Scientist: The target is mitochondrial glutaredoxin-2.

Its sequence is: MGNQSSSDPEQLSMSKEFVEATIRDNKVVVFSKTYCPYCKMAKQQLNKYKGKYKEEPLIIEIENRKDCEQIQAILGKITGGRTVPRVFINGKCIGGGSETKAAEDSGQLKVMLSDAGAI

The starting minibinder is: DFELFAALAFADEEDYEEFERNAEFILEKIRNGENVEEAMEQLQRMMRFYIRRYREALARRLQ

The two are predicted to dock like this:
Amino acid sequence: MGNQSSSDPEQLSMSKEFVEATIRDNKVVVFSKTYCPYCKMAKQQLNKYKGKYKEEPLIIEIENRKDCEQIQAILGKITGGRTVPRVFINGKCIGGGSETKAAEDSGQLKVMLSDAGAI
Amino acid sequence: DFELFAALAFADEEDYEEFERNAEFILEKIRNGENVEEAMEQLQRMMRFYIRRYREALARRLQ
Repeated sequence: MGNQSSSDPEQLSMSKEFVEATIRDNKVVVFSKTYCPYCKMAKQQLNKYKGKYKEEPLIIEIENRKDCEQIQAILGKITGGRTVPRVFINGKCIGGGSETKAAEDSGQLKVMLSDAGAI
Repeated sequence: DFELFAALAFADEEDYEEFERNAEFILEKIRNGENVEEAMEQLQRMMRFYIRRYREALARRLQ
């Protein structure tokens, strides 16, 4: 296949299906970029439950994907914000790194993970 | 760097704010001497991401 552009309808459809299936089919999903300190913050909070997970969080690093822009656009439509991290638990966006840390600090992250059956 | 400046001028408001927020975080770590090697690597990766995206957008316009 040749190069794909951000306006390619078939690529957009494939990227939408990927994002939706990933959120639907996994208890905990983080869309992330490796350089992002807020992505590291989100991962650090989730890693506090290492050893307790029944299903490990799925981390999707997007910065080197050909469809990075399409994924971010889709996240924007789904959640109201296209920036990473975007953290999903049981199909529901809980926000980014700051929101994940706030949820941990309040004890709510443990509740969300338990309710999803992830721990 | 002129190319990074052009890339940020090309970015929309949300992308620019994301860059500024991440850069502020990374630069504060460097100023405080916290994980400086990692922070420098994060900064370089972020700059490369924005420049690459800008270059790809230019390439699409030339097609």

All structures and binding effects here are computed estimates, with no experimental test behind them.

What happens when the binder takes p.Lys29Tyr in helix 2 with p.Gln42Ile, p.Arg45Thr and p.Arg60Pro in helix 3?

Colleague: That design ranks far worse, with no reliable docking prediction. Originally, binder Gln42 and Arg45 lie against target Tyr35, Arg45 hydrogen-bonds to target Thr34, and Arg60 pairs with target Glu69; Lys29 has no steady contact. Losing polar partners and putting proline in a helix could both hurt, but the effects cannot be separated.

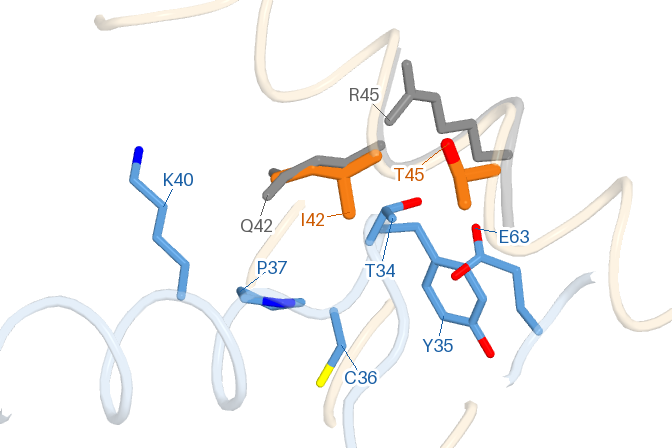
Replacements p.Gln42Ile and p.Arg45Thr are overlaid on the earlier pose, old side chains gray and new orange, with target residues including Thr34, Tyr35 and Lys40 blue. Only one of the repeated predictions is pictured each time, with dashes for its possible hydrogen bonds; the description keeps to bonds found in a majority of the models.

Scientist: And p.Asp15Gln, in helix 2?

Colleague: It ranks worse than the starting design, our baseline. Binder Asp15 forms a salt bridge with target Arg82, whereas neutral glutamine only grazes that arginine and target Gln72. The negative charge probably matters here.

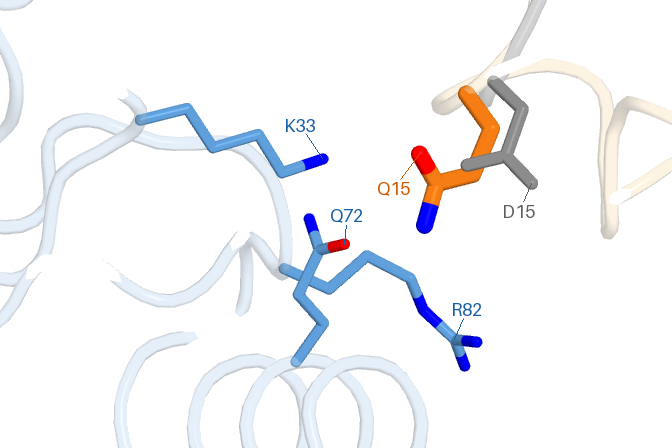
Replacement p.Asp15Gln appears with target Lys33, Gln72 and Arg82.

Scientist: What about p.Glu18Val, p.Arg21Val, p.Phe25Leu and p.Gln42His together?

Colleague: The predicted effect is strongly negative, and the binder's placement becomes uncertain. In the baseline, its Glu18 hydrogen-bonds to the backbone of target Val84, its Arg21 rests on target Tyr38, and its Phe25 covers target Pro37, Tyr38 and Met41. Shortening all three may strip helix 2 of its grip, though the histidine could contribute too.

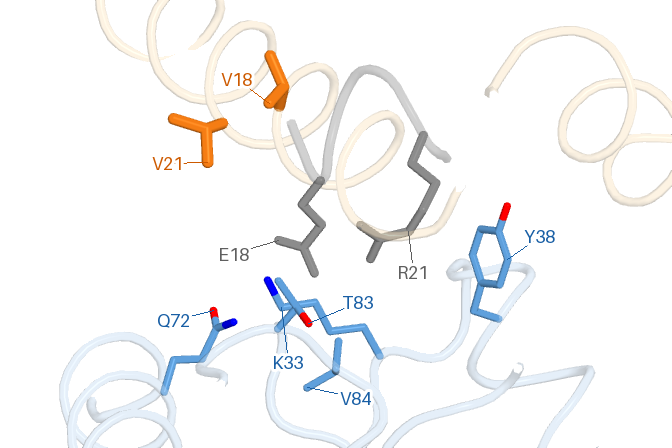
Replacements p.Glu18Val and p.Arg21Val appear with target Tyr38, Thr83 and Val84.

Scientist: How does p.Phe49Tyr fare in helix 3?

Colleague: It ranks far worse. Binder Phe49 nestles among target Lys33, Tyr35, Glu63 and Cys68. Tyrosine adds just a hydroxyl, which may be hard to accommodate there, but no trustworthy complex emerges to show a clash.

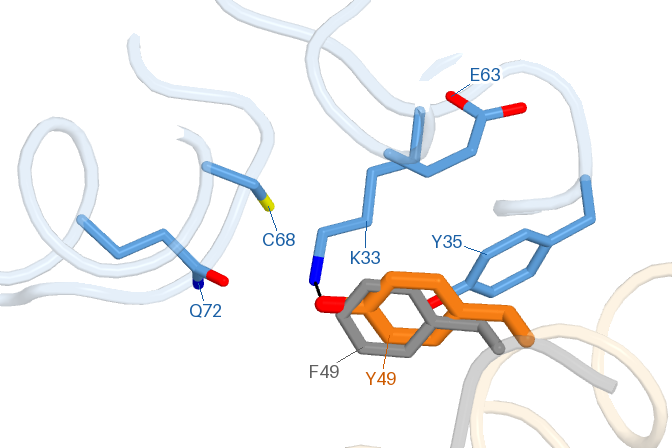
Target Lys33, Tyr35, Glu63 and Cys68 are drawn around p.Phe49Tyr.

Scientist: And p.Met46Leu, one turn earlier?

Colleague: This is predicted to destabilize the complex greatly, leaving no dependable binding arrangement. Binder Met46 leans on target Tyr35. Leucine is also hydrophobic, but its branched shape may fit these surroundings less well than flexible methionine.

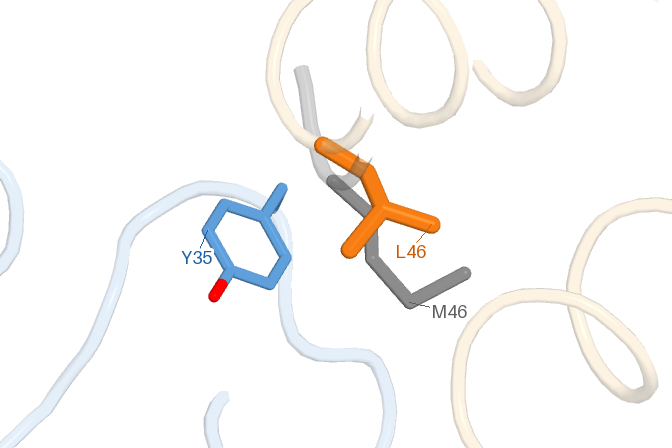
Replacement p.Met46Leu is shown beside target Tyr35.

Scientist: What comes of p.Glu18Val, p.Ile26Lys, p.Gln42Phe and p.Arg52Glu?

Colleague: The design ranks far worse and cannot be placed with confidence. Valine cannot make binder Glu18's side-chain hydrogen bond, and lysine puts charge where binder Ile26 meets target Pro37. Binder Arg52 donates hydrogen bonds to target Asn64 and the Glu63 backbone, which glutamate cannot do. Any of these, or the bulky phenylalanine, might be responsible.

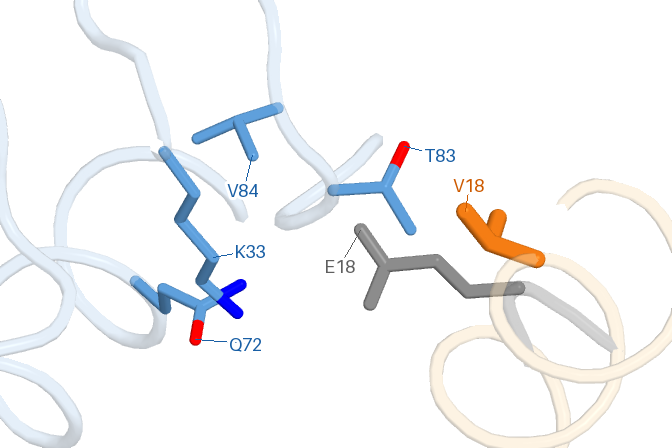
Replacement p.Glu18Val is overlaid on the earlier pose with target Lys33, Gln72, Thr83 and Val84.

Scientist: What does p.Met46Phe do?

Colleague: Its predicted effect is negative. The ring still meets target Tyr35, but elsewhere binder Glu14 loses its salt bridge to target Arg82, and binder Phe25 and Arg53 lose packing against target Met41 and Glu69, respectively. The extra bulk may shift the binder.

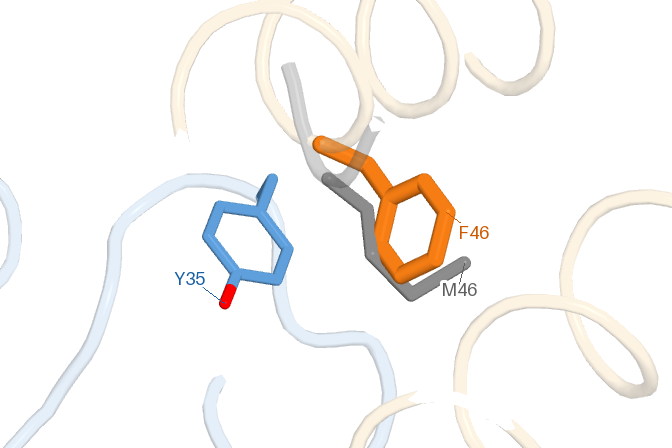
Replacement p.Met46Phe is shown beside target Tyr35.

Scientist: How about p.Glu14His, early in helix 2?

Colleague: It ranks about the same, so the baseline stays. Histidine remains against target Arg82 but gives up glutamate's salt bridge and backbone hydrogen bond, and binder Asp12 loses its bridge to that arginine too. The contacts do not explain why this costs so little.

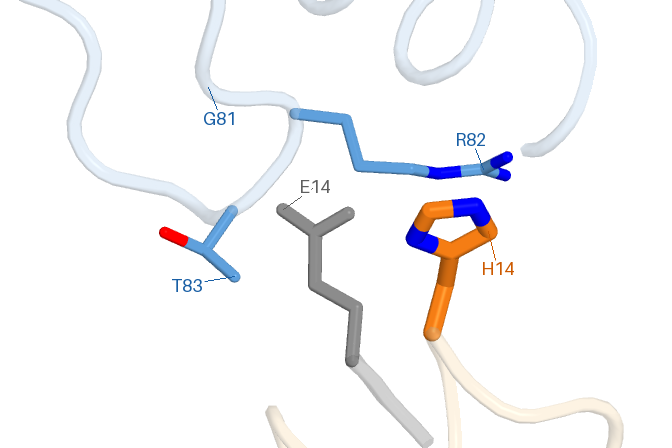
Replacement p.Glu14His appears with target Gly81, Arg82 and Thr83.

Scientist: And p.Gln42Asp, in helix 3?

Colleague: It ranks far better and becomes the baseline. Aspartate keeps the contact with target Tyr35 and adds a salt bridge to target Lys40, the likely source of the gain. Meanwhile, binder Glu14 picks up target Gly81 and loses its salt bridge to target Arg82.

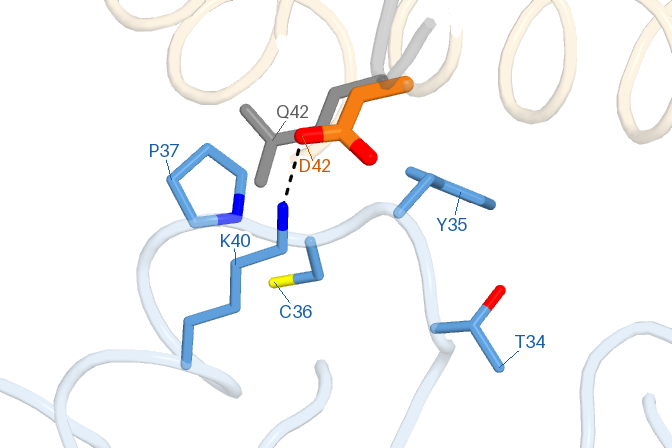
Target Thr34, Tyr35, Cys36, Pro37 and Lys40 are drawn around p.Gln42Asp.

Scientist: From there, what about p.Asp42Ser, p.Arg45Lys, p.Met46Leu and p.Ile51Val?

Colleague: Together they are predicted to destabilize the complex substantially. Binder positions 42, 45 and 46 still meet target Tyr35, and 51 stays off the interface. Serine, however, offers target Lys40 only a hydrogen bond, and binder Glu18 loses its bond to target Val84. The missing charge pair is a plausible cause, though not an isolated one.

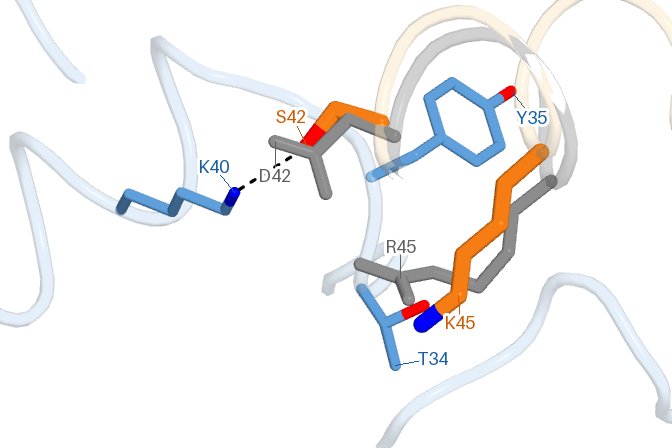
Replacements p.Asp42Ser and p.Arg45Lys appear with target Thr34, Tyr35 and Lys40.

Scientist: How do p.Ala11Leu, p.Glu14Asp, p.Arg21His and p.Tyr50Gln fare?

Colleague: That combination ranks far worse. The shorter Asp14 and His21 of the binder hardly reach target Arg82 and Tyr38, and its positions 11 and 50 lose their faint contacts. Binder Asp12's salt bridge and Glu18's bond to target Val84 also disappear, suggesting that this whole edge loosens.

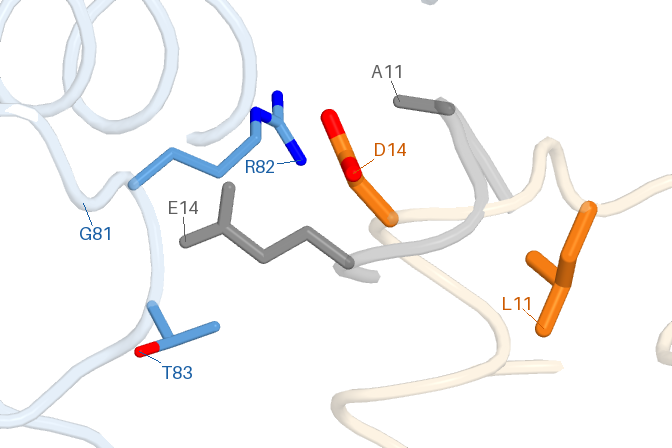
Replacements p.Glu14Asp and p.Ala11Leu appear with target Gly81, Arg82 and Thr83.

Scientist: What about p.Asn22Asp, p.Ile26Leu, p.Arg45Lys and p.Met46Leu?

Colleague: The predicted effect is positive, and all four enter the baseline. Binder positions 22 and 26 still meet target Pro37, and 45 and 46 still meet target Tyr35. Binder Arg21 gains a hydrogen bond to target Val84's backbone, and binder Arg60 reaches target Ser5, while binder Glu14 loses some packing. No single replacement earns the credit. Leucine at 46, unfavorable alone in the starting design, seems to depend on its neighbors.

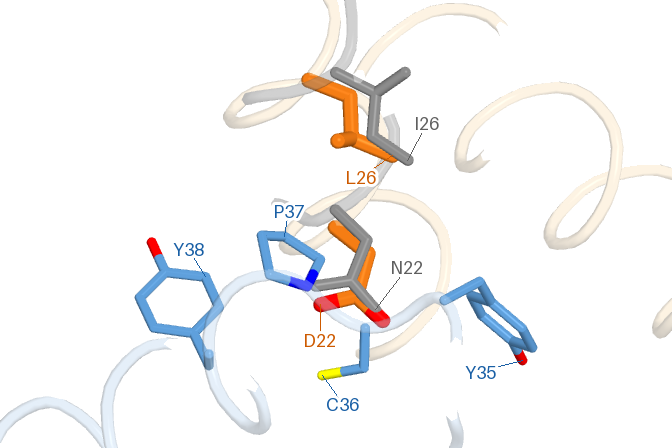
Replacements p.Asn22Asp and p.Ile26Leu appear with target Tyr35, Cys36, Pro37 and Tyr38.

Scientist: And p.Asp15Phe, p.Arg21Ile, p.Phe25Leu and p.Arg61Trp?

Colleague: This design ranks worse. Binder Phe15 forfeits the salt bridge to target Arg82. Isoleucine keeps target Tyr38 but cannot make arginine's hydrogen bonds to target Thr83 and Val84. Leucine falls short of target Met41, and tryptophan finds no steady partner. The lost polar contacts seem the likeliest explanation.

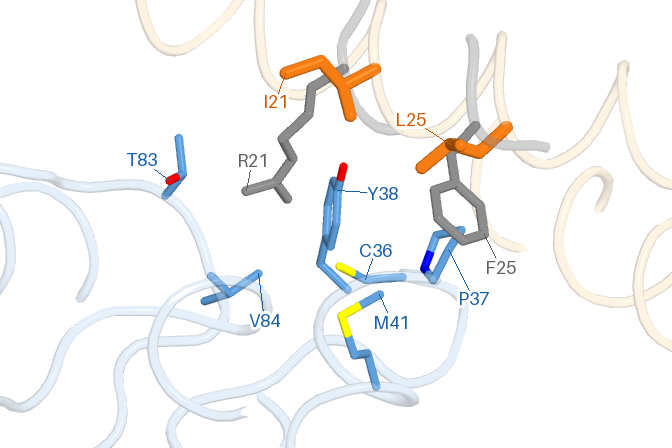
Replacements p.Phe25Leu and p.Arg21Ile appear with target Pro37, Tyr38, Met41 and Val84.

Scientist: What does p.Ala11Pro do in the loop before helix 2?

Colleague: It is predicted to stabilize the complex and is carried forward. Alanine has no steady contact, proline merely brushes target Glu69, and binder Arg60 leaves target Ser5, so the contacts explain little. Proline may stiffen the loop in a useful shape.

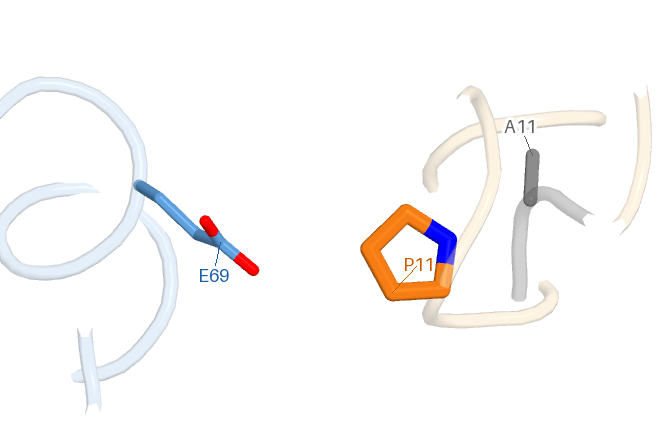
Replacement p.Ala11Pro appears near target Glu69, with the old binder overlaid on the new pose.

Scientist: How about p.Asp42Lys?

Colleague: The predicted effect is strongly negative. Contact with target Tyr35 survives, but the salt bridge to target Lys40 gives way to two neighboring positive charges. This supports the idea that charge matters at binder position 42.

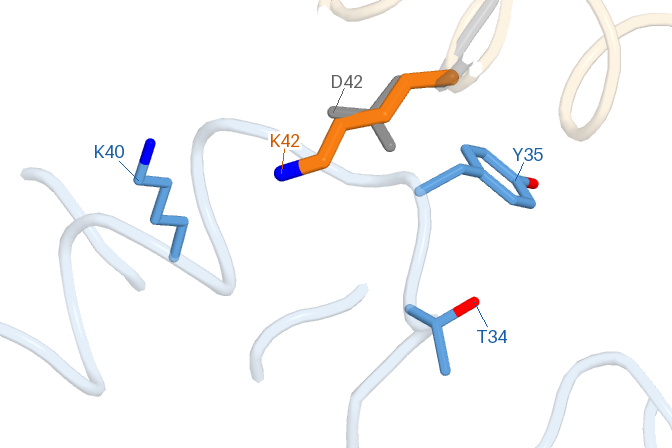
Target Thr34, Tyr35 and Lys40 are drawn around p.Asp42Lys.

Scientist: What happens with p.Ala7Arg, p.Asp22Asn, p.Asn35Asp and p.Asp42Asn?

Colleague: They rank worse than the baseline. Binder positions 7 and 35 have no steady contacts either way, and binder Asn22 touches target Cys36 as well as Pro37. Binder Asn42 resembles aspartate in shape but loses the salt bridge, and binder Arg21 loses its bond to target Val84. Both losses may contribute.

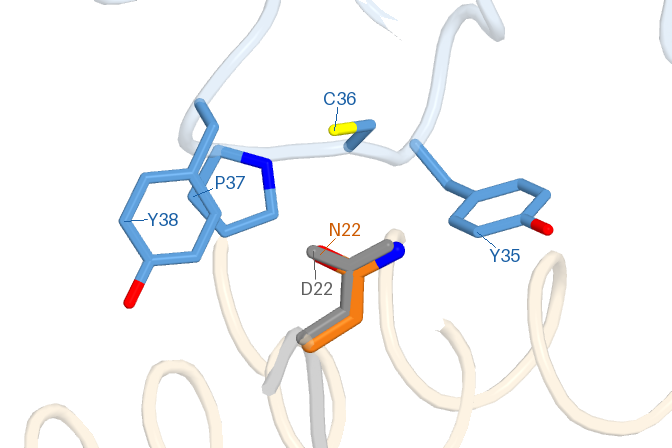
Replacement p.Asp22Asn appears with target Tyr35, Cys36, Pro37 and Tyr38.

Scientist: And p.Phe49Pro?

Colleague: A large destabilization is predicted. Proline keeps none of the ring's contacts with target Lys33, Tyr35, Glu63 and Cys68, and may distort helix 3. Nearby binder Arg52 loses its bond to target Glu63's backbone. Some new contacts from helix 2 apparently cannot compensate.

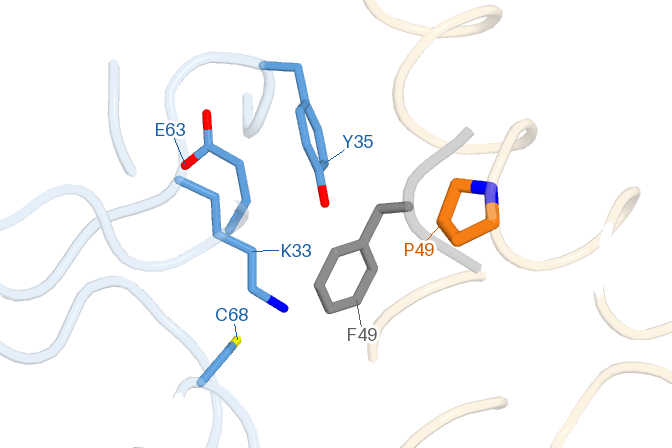
Target Lys33, Tyr35, Glu63 and Cys68 are drawn around p.Phe49Pro.

Scientist: What about p.Phe25Trp, in helix 2?

Colleague: The predicted effect is about neutral, and phenylalanine stays. Tryptophan keeps target Pro37 and Tyr38 and extends to Met41. There seems to be room for a larger ring, but no clear reward.

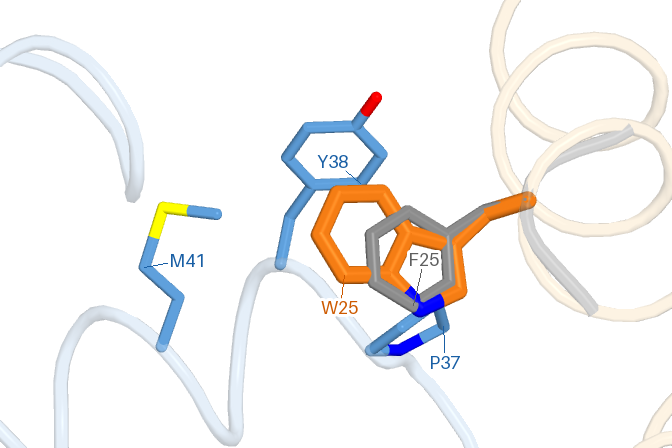
Replacement p.Phe25Trp appears with target Pro37, Tyr38 and Met41.

Scientist: How do p.Glu18His, p.Asp22Leu, p.Leu46Ile and p.Phe49Asn fare?

Colleague: They rank far worse, with no convincing bound arrangement. In the baseline, binder Glu18 pairs with target Lys33 and hydrogen-bonds to target Gln72 and Val84. Histidine is unlikely to reproduce that network, and asparagine lacks the broad ring of binder Phe49. The replacements facing target Pro37 and Tyr35 may add to the damage.

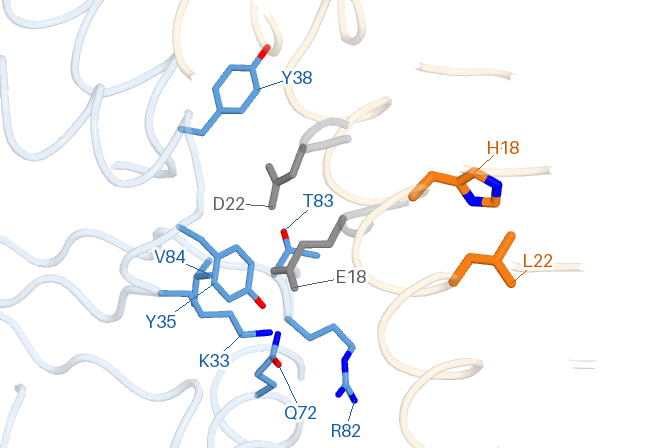
Replacements p.Glu18His and p.Asp22Leu appear with target Lys33, Tyr35, Gln72 and Val84.

Scientist: Which design is best overall?

Colleague: The one carrying p.Ala11Pro, p.Asn22Asp, p.Ile26Leu, p.Gln42Asp, p.Arg45Lys and p.Met46Leu. It ranks far better than the start, and its interface is confidently predicted.

Its sequence is: DFELFAALAFPDEEDYEEFERDAEFLLEKIRNGENVEEAMEDLQKLMRFYIRRYREALARRLQ

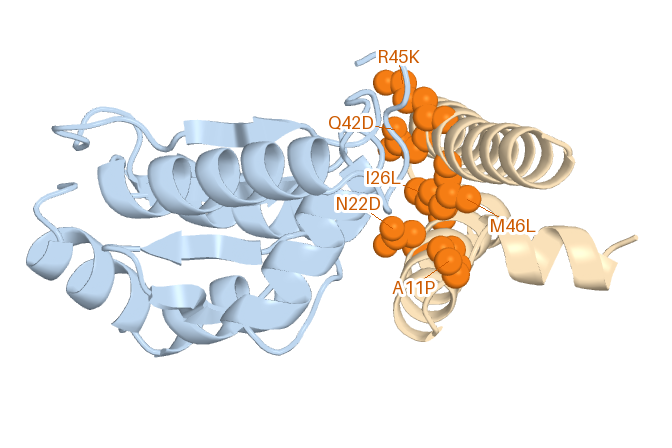
The whole final complex shows the target in pale blue and the binder in pale orange, with side chains that differ from the start as orange spheres.

Scientist: So what does this target want from a binder?

Colleague: The predictions favor acidic side chains facing its positive charges: binder Asp42 opposite target Lys40, and binder Asp15 opposite target Arg82. Binder Glu18 and Arg21 appear to anchor helix 2 at the backbone of target Val84, although they change only in combinations.

They also favor phenylalanine at binder position 49, an aromatic ring at 25 over target Pro37 and Tyr38, and proline at loop position 11. Binder position 46 suits a hydrophobic side chain against target Tyr35, with a fit that seems to depend on context.

They argue against a positive charge at binder position 42, neutralizing 15, tyrosine or proline at 49, and shortening several of helix 2's contact residues at once.